Designing a nanobody against PhnG

The nanobody covers a largely helical surface of PhnG, a phosphonate C-P lyase system protein from Thermodesulfobacteriota, along with a neighbouring strand and loops. The patch mixes hydrophobic and charged side chains.

Target sequence: MSLNLDDIPTLVGQMEPAAIDRLLLELAATEEIEIIRTPRSGLVMMTCRDAFDCDFHLGEVLVSEAEVCCRGVHGYGMVPGDDPRRALARAVAEVIIAGDNQLLRQRLNRLAAEQRHLLEQQQRDAAELVARTKVRFDLMPGS

Starting nanobody: QVQLQESGGGLVQPGGSLRLSCAASGTNVDDLLTGWYRQAPGKERELVASIEGDGEKDYAESVEGRFTISRDNVKNTLYLQMNSLKPEDTAMYYCRDVYSLSWGQGTQVTVSS

The two are predicted to dock like this:
Amino acid sequence: MSLNLDDIPTLVGQMEPAAIDRLLLELAATEEIEIIRTPRSGLVMMTCRDAFDCDFHLGEVLVSEAEVCCRGVHGYGMVPGDDPRRALARAVAEVIIAGDNQLLRQRLNRLAAEQRHLLEQQQRDAAELVARTKVRFDLMPGS
Amino acid sequence: QVQLQESGGGLVQPGGSLRLSCAASGTNVDDLLTGWYRQAPGKERELVASIEGDGEKDYAESVEGRFTISRDNVKNTLYLQMNSLKPEDTAMYYCRDVYSLSWGQGTQVTVSS
């Protein structure tokens, strides 16, 4: 019964494209979720304000965004790159987390648990490679 | 604007077959993240079959081995071939892409003696 959904935004950022598609097909279509901002990619200007309170541009960053609503609850997704489906998935996950549909929350948790397990295995494999590399450097004389 | 229209439902005996069609307009069917959904009386809608962005097909356990989803780029149409139909397959069937905000009327499938 206890649901751990705190890491969902990070998890959606790391999921494979097929998992994103599955999440969207299972979750977005079983509730009356309304799209407020159609999933799309665009450029945003990254700006800074200097010590003299003047704006200047650092560059343009490609992002994808989406916004959805379900029964007055909003979900927003923004992700780097040209990935509007992931942005939509981020928005859908957020609206489910904030909402009160327990079936959808349980479905989201189940999908997340599968992906969390896959990610943890991938991270353990990567950490073993890093540890072998680090141990090799740590054993070098005079470092 | 993307529009999807379901057809092909009907009354069939247990063990029979039906082929549902979902005609797409406003985009190519290959560009859709789409699936077939059903809603039985008194139950929530459920995803029955899907074609994902990489072309991979997925099915609910209750229909795996009996249903086949496909698409035809020439006719711009998504299909659901339903074989070995059972009374529990009785439902209103809908096709939908993930960007669609509304459910149409659907197509009724009734499996009954």
């Amino acid at each position: 019964m206890s649901l751990n959904l705190d890491d969902i935004p990070t998890l959606v950022g790391q999921m494979e494209p097929a998992a994103i598609d599955r999440l969207l097909l299972e979750l977005a279509a079983t509730e009356e979720i309304e799209i407020i901002r159609t999933p799309r990619s665009g450029l945003v200007m990254m700006t800074c304000r200097d010590a003299f309170d003047c704006d200047f541009h650092l560059g343009e960053v490609l992002v994808s965004e989406a916004e959805v609503c379900c029964r007055g609850v909003h979900g927003y997704g923004m992700v780097p790159g040209d990935d509007p489906r992931r942005a939509l998935a981020r928005a859908v996950a957020e609206v489910i987390i904030a909402g009160d549909n327990q079936l959808l929350r349980q479905r989201l948790n189940r999908l997340a648990a599968e992906q969390r397990h896959l990610l943890e295995q991938q991270q353990r494999d990567a950490a073993e490679l890093v540890a072998r590399t680090k141990v090799r450097f740590d054993l070098m004389p005079g470092s | 604007q993307v529009q999807l229209q379901e057809s092909g439902g009907g009354l069939v005996q247990p063990g029979g077959s039906l082929r549902l069609s979902c005609a797409a307009s406003g985009t190519n069917v290959d560009d859709l993240l789409t699936g077939w959904y059903r809603q039985a009386p008194g139950k929530e809608r459920e995803l029955v079959a899907s074609i994902e962005g990489d072309g991979e097909k997925d099915y609910a356990e209750s229909v795996e081995g009996r249903f086949t989803i496909s698409r035809d780029n020439v006719k711009n149409t998504l299909y659901l071939q339903m074989n070995s139909l059972k009374p529990e397959d009785t439902a209103m069937y809908y096709c939908r892409d993930v960007y669609s905000l509304s459910w149409g009327q659907g197509t009724q499938v009734t499996v009954s003696s």

Residues are numbered sequentially along each chain, without an antibody numbering scheme. All structures and effects here are computed rather than measured, with outcomes drawn from comparisons of predicted interfaces. Every replacement is in the binder, and each design is built on and compared with the running best.

Problem: What does Asp31Phe/Asp54Arg, in CDR1 and CDR2, do to the starting design?

Solution: The modelled interaction gets weaker. Asp31 originally grazes target Arg85, and Asp54 grazes target Ala18. The variant has no reliable pose, so contacts cannot explain the loss or assign it to either replacement.

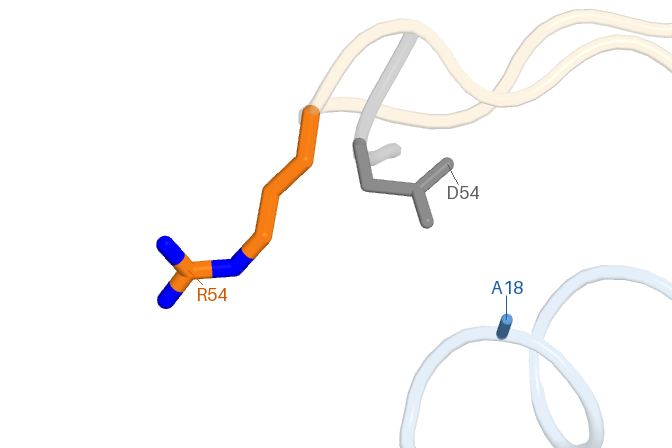
Asp54Arg beside target Ala18, with the old side chain gray, the new one orange and the target blue. Throughout, dashed lines are the polar contacts of just the one model drawn; some don't hold up in repeat predictions, and the text doesn't count them.

Problem: How does Asp30Glu, which lengthens an acidic CDR1 side chain, fare?

Solution: It strengthens the modelled interaction and joins the running best. Neither residue touches the target steadily, and binder Leu101 loses its packing on target Glu34, so the contacts leave the gain unexplained.

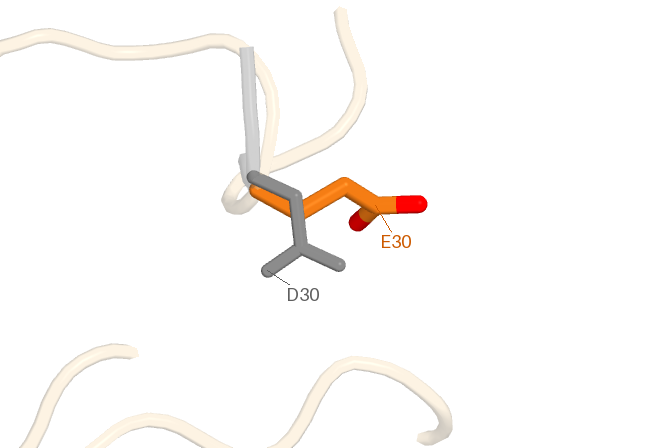
Asp30Glu, with no target residue close enough to draw.

Problem: What follows from Tyr99Leu in CDR3?

Solution: The modelled interaction is about unchanged, and Tyr99 stays. Tyrosine packs against target Arg85 and Leu88, whereas leucine keeps only Arg85. Binder Glu44, Leu47 and Trp103 also lose packing on target Leu103, Glu26 and Glu31, respectively. Even so, a sizeable aliphatic side chain appears able to stand in for the ring.

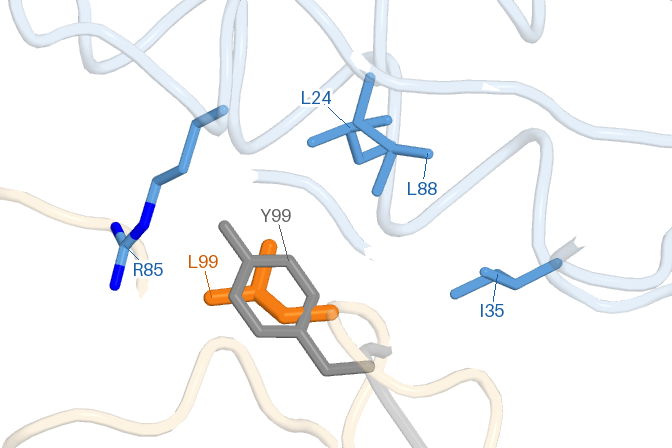
Tyr99Leu with target Leu24, Ile35, Arg85 and Leu88.

Problem: What is the effect of Val98Ile, also in CDR3?

Solution: A weaker modelled interaction results. Both residues pack on target Leu24 and Leu25, but binder Glu52 now lies near the like charge of target Asp21. Binder Gly53 loses its backbone hydrogen bond to Asp21, and binder Glu44 leaves target Leu103. The extra carbon may nudge the nanobody into a less favorable position.

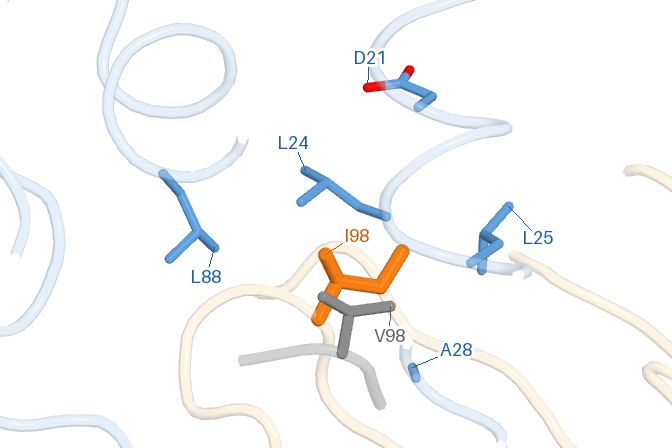
Val98Ile with target Asp21, Leu24, Leu25, Ala28 and Leu88.

Problem: How does Thr34Asn in CDR1 compare?

Solution: The modelled interaction weakens. Either residue only brushes target Leu25, but elsewhere binder Leu33 loses target Arg85, binder Glu44 loses target Leu103, and the salt bridge from binder Arg45 to target Glu31 disappears. The branched threonine may help hold its neighbours in place.

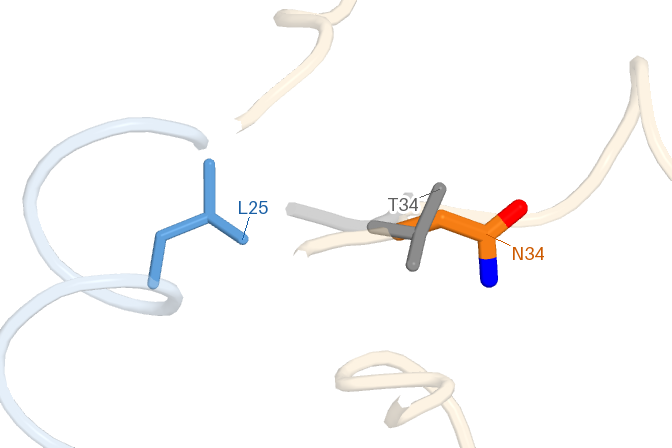
Thr34Asn beside target Leu25.

Problem: What happens with Leu33Ile/Gly53Leu, in CDR1 and CDR2?

Solution: Together they weaken the modelled interaction. Leu33 packs on target Asp21, Leu24, Leu25 and Arg85, and isoleucine misses Leu24. Leu53 gives up the backbone hydrogen bond to Asp21 and only skims Arg85. Binder Glu52 approaches the like-charged Asp21 and binder Ser50 leaves Leu25, although binder Leu101 gains target Ile33. This design alone cannot separate the replacements.

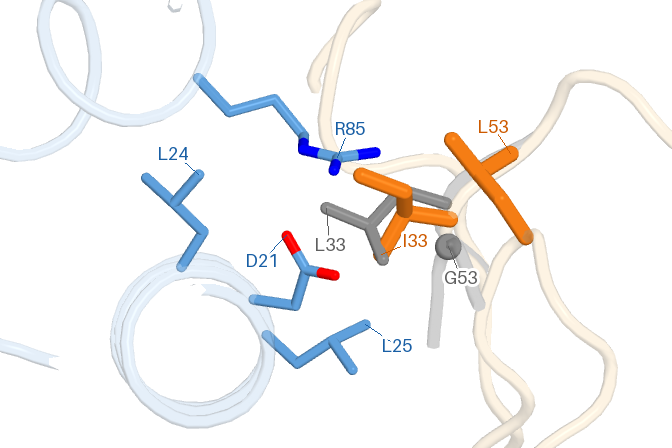
Leu33Ile/Gly53Leu with target Asp21, Leu24, Leu25 and Arg85.

Problem: What does Leu33Trp do in CDR1?

Solution: The modelled interaction gets far weaker. No dependable pose emerges to show new contacts. The bulky indole plausibly cannot fit where leucine nestles against target Asp21, Leu24, Leu25 and Arg85.

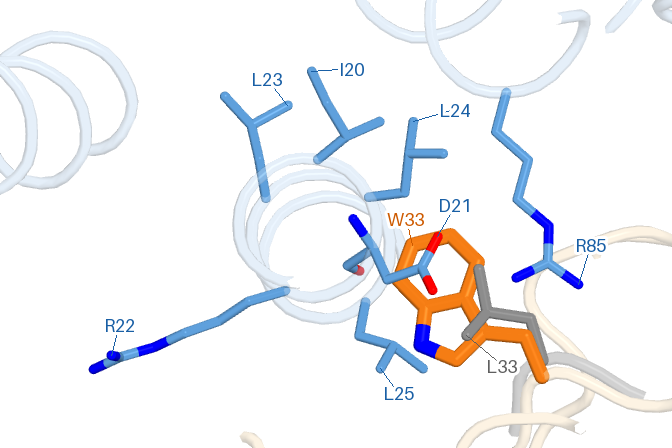
Leu33Trp laid onto the earlier design's pose, with target residues including Asp21, Leu24, Leu25 and Arg85.

Problem: How does Leu33Tyr/Asp58Glu, in CDR1 and CDR2, fare?

Solution: It leaves the modelled interaction far weaker, with an uncertain pose. The pair alters both the Leu33 packing and the residue that forms a salt bridge with target Arg22. Crowding by tyrosine would fit the tryptophan result, but the longer acid at 58 could contribute too.

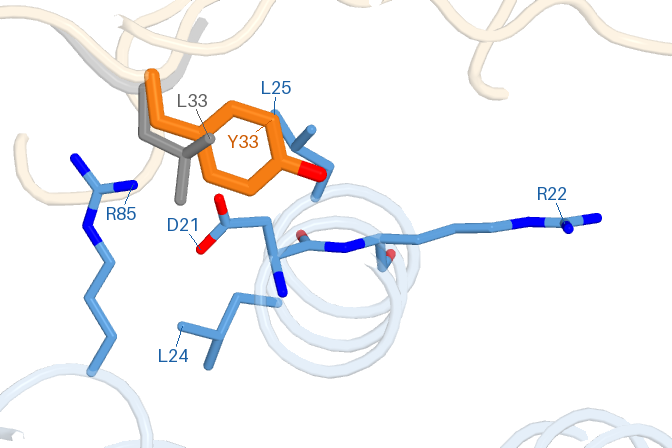
Leu33Tyr laid onto the earlier design's pose, with target Asp21, Arg22, Leu24, Leu25 and Arg85.

Problem: What comes of Tyr99Ser in CDR3?

Solution: The modelled interaction becomes weaker. Tyrosine's packing on target Arg85 and Leu88 gives way to glancing contact with these and with target Ile35 and Pro39. Binder Asp31 gains a backbone hydrogen bond to Arg85. The framework contacts lost are the same as with leucine, which was tolerated, so serine's small, polar side chain is the likelier cause.

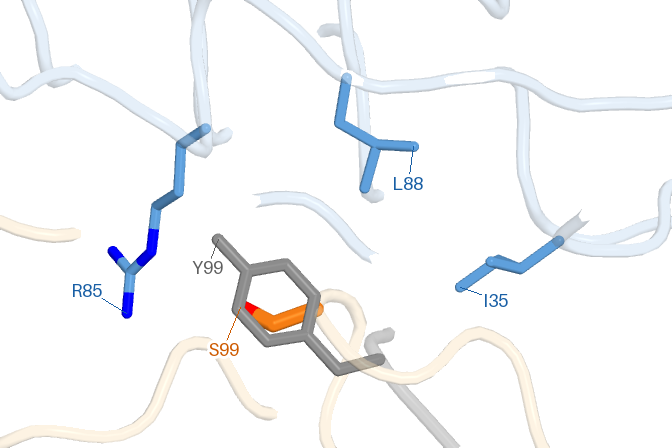
Tyr99Ser with target Ile35, Arg85 and Leu88.

Problem: What does Glu52Leu in CDR2 change?

Solution: The modelled interaction gets stronger, and Leu52 is carried forward. Glutamate packs only on target Asp21, an acid against an acid. Leucine packs on target Ala18, Asp21 and Arg22, while binder Glu56 gains a salt bridge to Arg22. Removing the charge probably eases repulsion and lets a hydrophobic side chain rest on the carbon-rich parts of these helix residues.

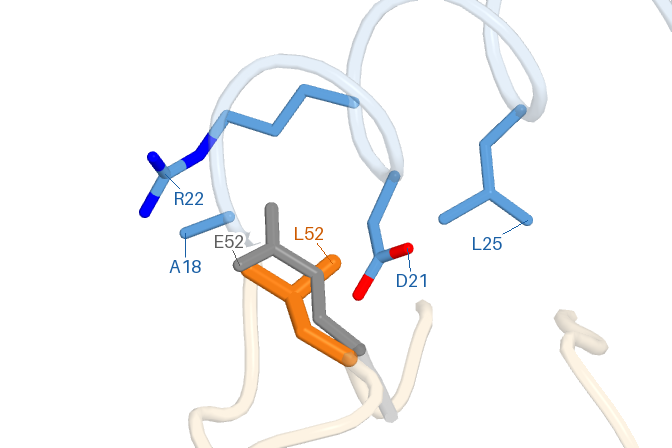
Glu52Leu with target Ala18, Asp21, Arg22 and Leu25.

Problem: What is the effect of Asn28Pro/Leu101Gln, in CDR1 and CDR3?

Solution: The pair strengthens the modelled interaction, and both enter the running best. Position 28 makes no steady target contact before or after. Leu101 packs on target Glu34 and Ile35 in the preceding design, while glutamine keeps the Ile35 packing and hydrogen-bonds to its backbone. Binder Tyr37 gains target Ala28, and binder Tyr99 loses target Arg85. An amide suits a strand's exposed backbone, and proline may stiffen CDR1, but neither can be credited alone.

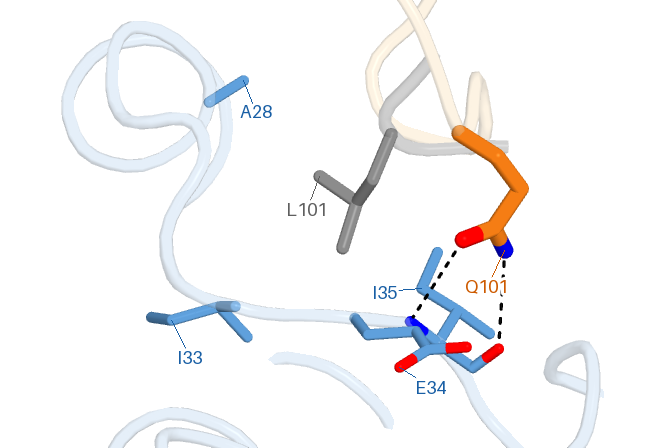
Leu101Gln with target Ala28, Ile33, Glu34 and Ile35.

Problem: How does Gly35Trp/Tyr99Trp, in CDR1 and CDR3, compare?

Solution: The modelled interaction is far weaker. Beforehand, Gly35 just reaches target Leu25, and Tyr99 packs on target Pro39 and Leu88. The variant cannot be placed with confidence, and either large ring might be crowding the interface.

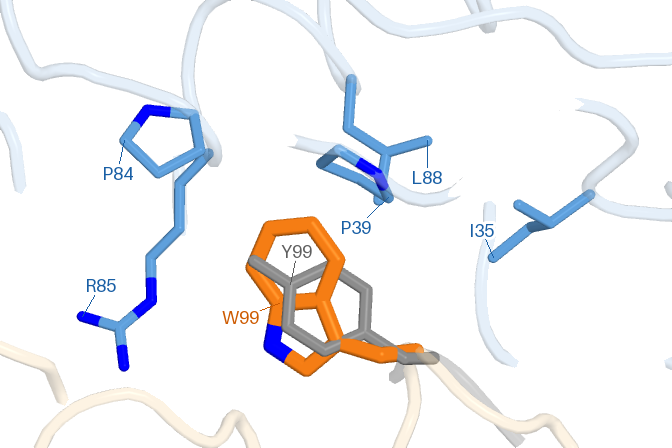
Tyr99Trp with target Ile35, Pro39, Pro84, Arg85 and Leu88.

Problem: What happens with Asp54Gly in CDR2?

Solution: The modelled interaction holds roughly level, and Asp54 stays. Aspartate only grazes target Ala18 and glycine makes no steady contact, so this side chain seems to contribute little.

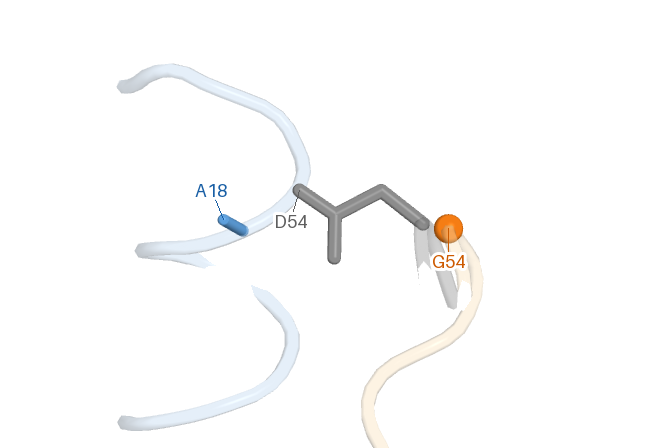
Asp54Gly beside target Ala18.

Problem: What does Ser50Tyr/Val98Ala, in CDR2 and CDR3, do?

Solution: It makes the modelled interaction far weaker. Tyr50 keeps serine's packing on target Leu25 and adds target Arg22, but binder Leu52 and Glu56 lose their Arg22 contacts. Ala98 only skims target Leu24 and Leu25, where valine packs, and target Ala28, which binder Tyr37 now loses. Crowding at 50 and a gap at 98 are both plausible causes.

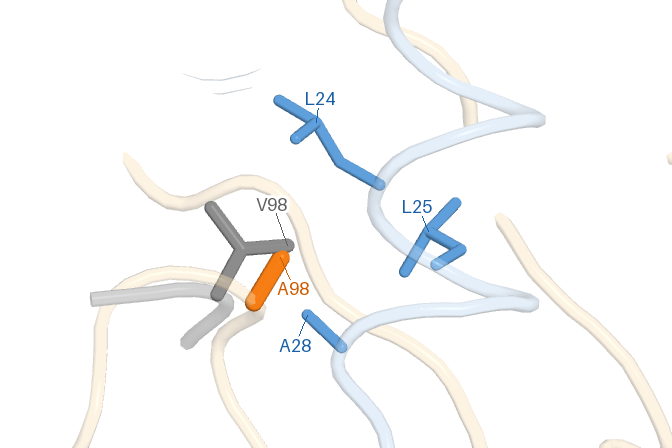
Val98Ala with target Leu24, Leu25 and Ala28.

Problem: How does Gly53Leu fare on its own in CDR2?

Solution: There is little change in the modelled interaction, and Gly53 stays. Leucine trades the backbone hydrogen bond to target Asp21 for packing on target Arg85, while binder Leu33 loses Arg85 and binder Leu52 loses Asp21. This hints that isoleucine drove the loss in Leu33Ile/Gly53Leu, though the running best has changed since.

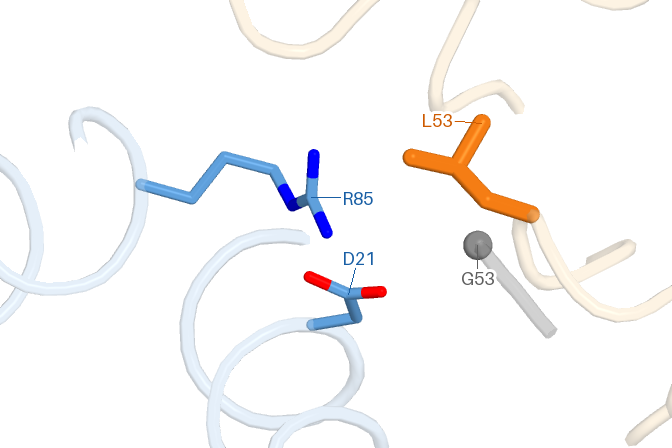
Gly53Leu with target Asp21 and Arg85.

Problem: What follows from Gly35Tyr in CDR1?

Solution: The modelled interaction becomes far weaker. Where glycine just reaches target Leu25, tyrosine packs on Leu25 and target Ala29, and binder Asp31 gains a backbone hydrogen bond to target Arg85. However, binder Tyr37 loses its hydrogen bond to the Leu25 backbone and its packing on target Ala28, and binder Leu33 loses Arg85. The ring seems to wedge into space the helix needs, as tryptophan may have done.

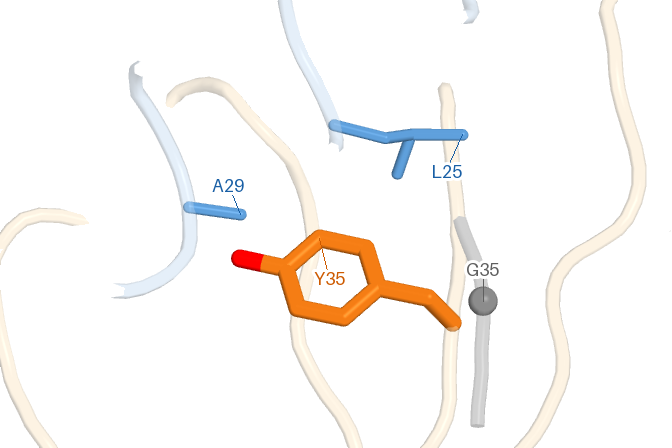
Gly35Tyr with target Leu25 and Ala29.

Problem: What is the effect of Leu33Glu in CDR1?

Solution: A far weaker modelled interaction results. Glutamate loses leucine's packing on target Leu24, Leu25 and Arg85, keeping only the like-charged Asp21. Binder Tyr37, Ser50 and Leu52 also lose target Ala28, Leu25 and Arg22, respectively. Charge repulsion and lost hydrophobic packing probably act together.

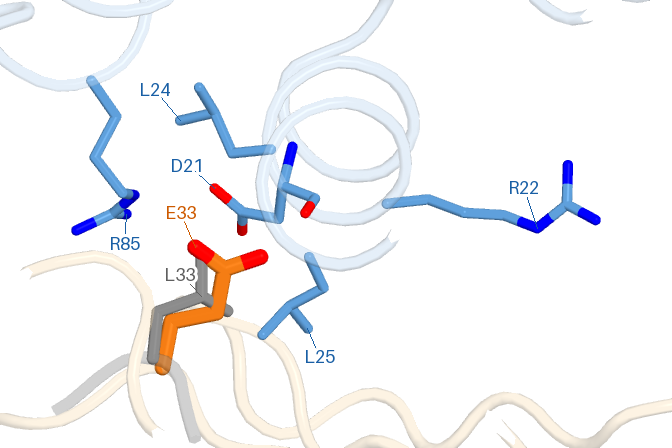
Leu33Glu with target Asp21, Arg22, Leu24, Leu25 and Arg85.

The best design overall carries Asn28Pro/Asp30Glu/Glu52Leu/Leu101Gln. Its modelled interaction is far stronger than that of the start, and its predicted interface is moderately confident.

Final nanobody: QVQLQESGGGLVQPGGSLRLSCAASGTPVEDLLTGWYRQAPGKERELVASILGDGEKDYAESVEGRFTISRDNVKNTLYLQMNSLKPEDTAMYYCRDVYSQSWGQGTQVTVSS

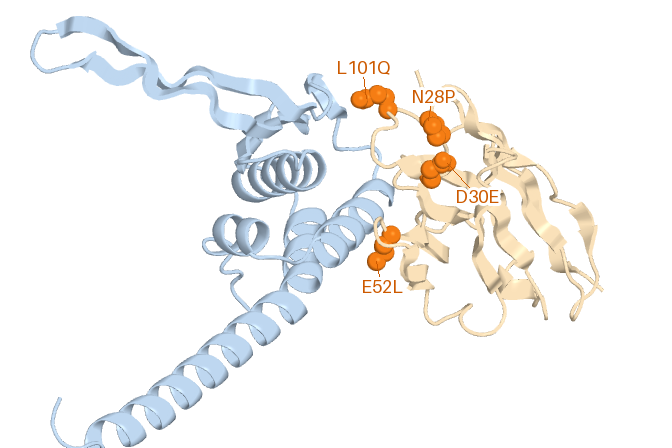
The whole final complex, with the target pale blue, the binder pale orange and side chains that differ from the start as orange spheres.

The predictions favor a close hydrophobic fit around target Leu24 and Leu25, supplied by binder Leu33 and Val98, with Leu47 and Ser50 also against Leu25. Glycine at binder position 35 appears to leave room for Tyr37 to hydrogen-bond to the helix backbone, and threonine is preferred to asparagine at 34. Binder position 52 does better with leucine than with an acid, and 99 needs some hydrophobic bulk, from tyrosine or leucine.

Around this core, the model places binder Glu56 and Asp58 against target Arg22, binder Arg45 against target Glu31, and binder Glu44 against target Arg107. Binder Gln101 bonds to the backbone of target Ile35 and is favored together with Pro28, while Glu30 helps for reasons unseen. Binder positions 53 and 54 tolerate some change. The predictions argue against aromatic rings at binder positions 33 and 35, isoleucine at 98, serine at 99, and acids facing target Asp21.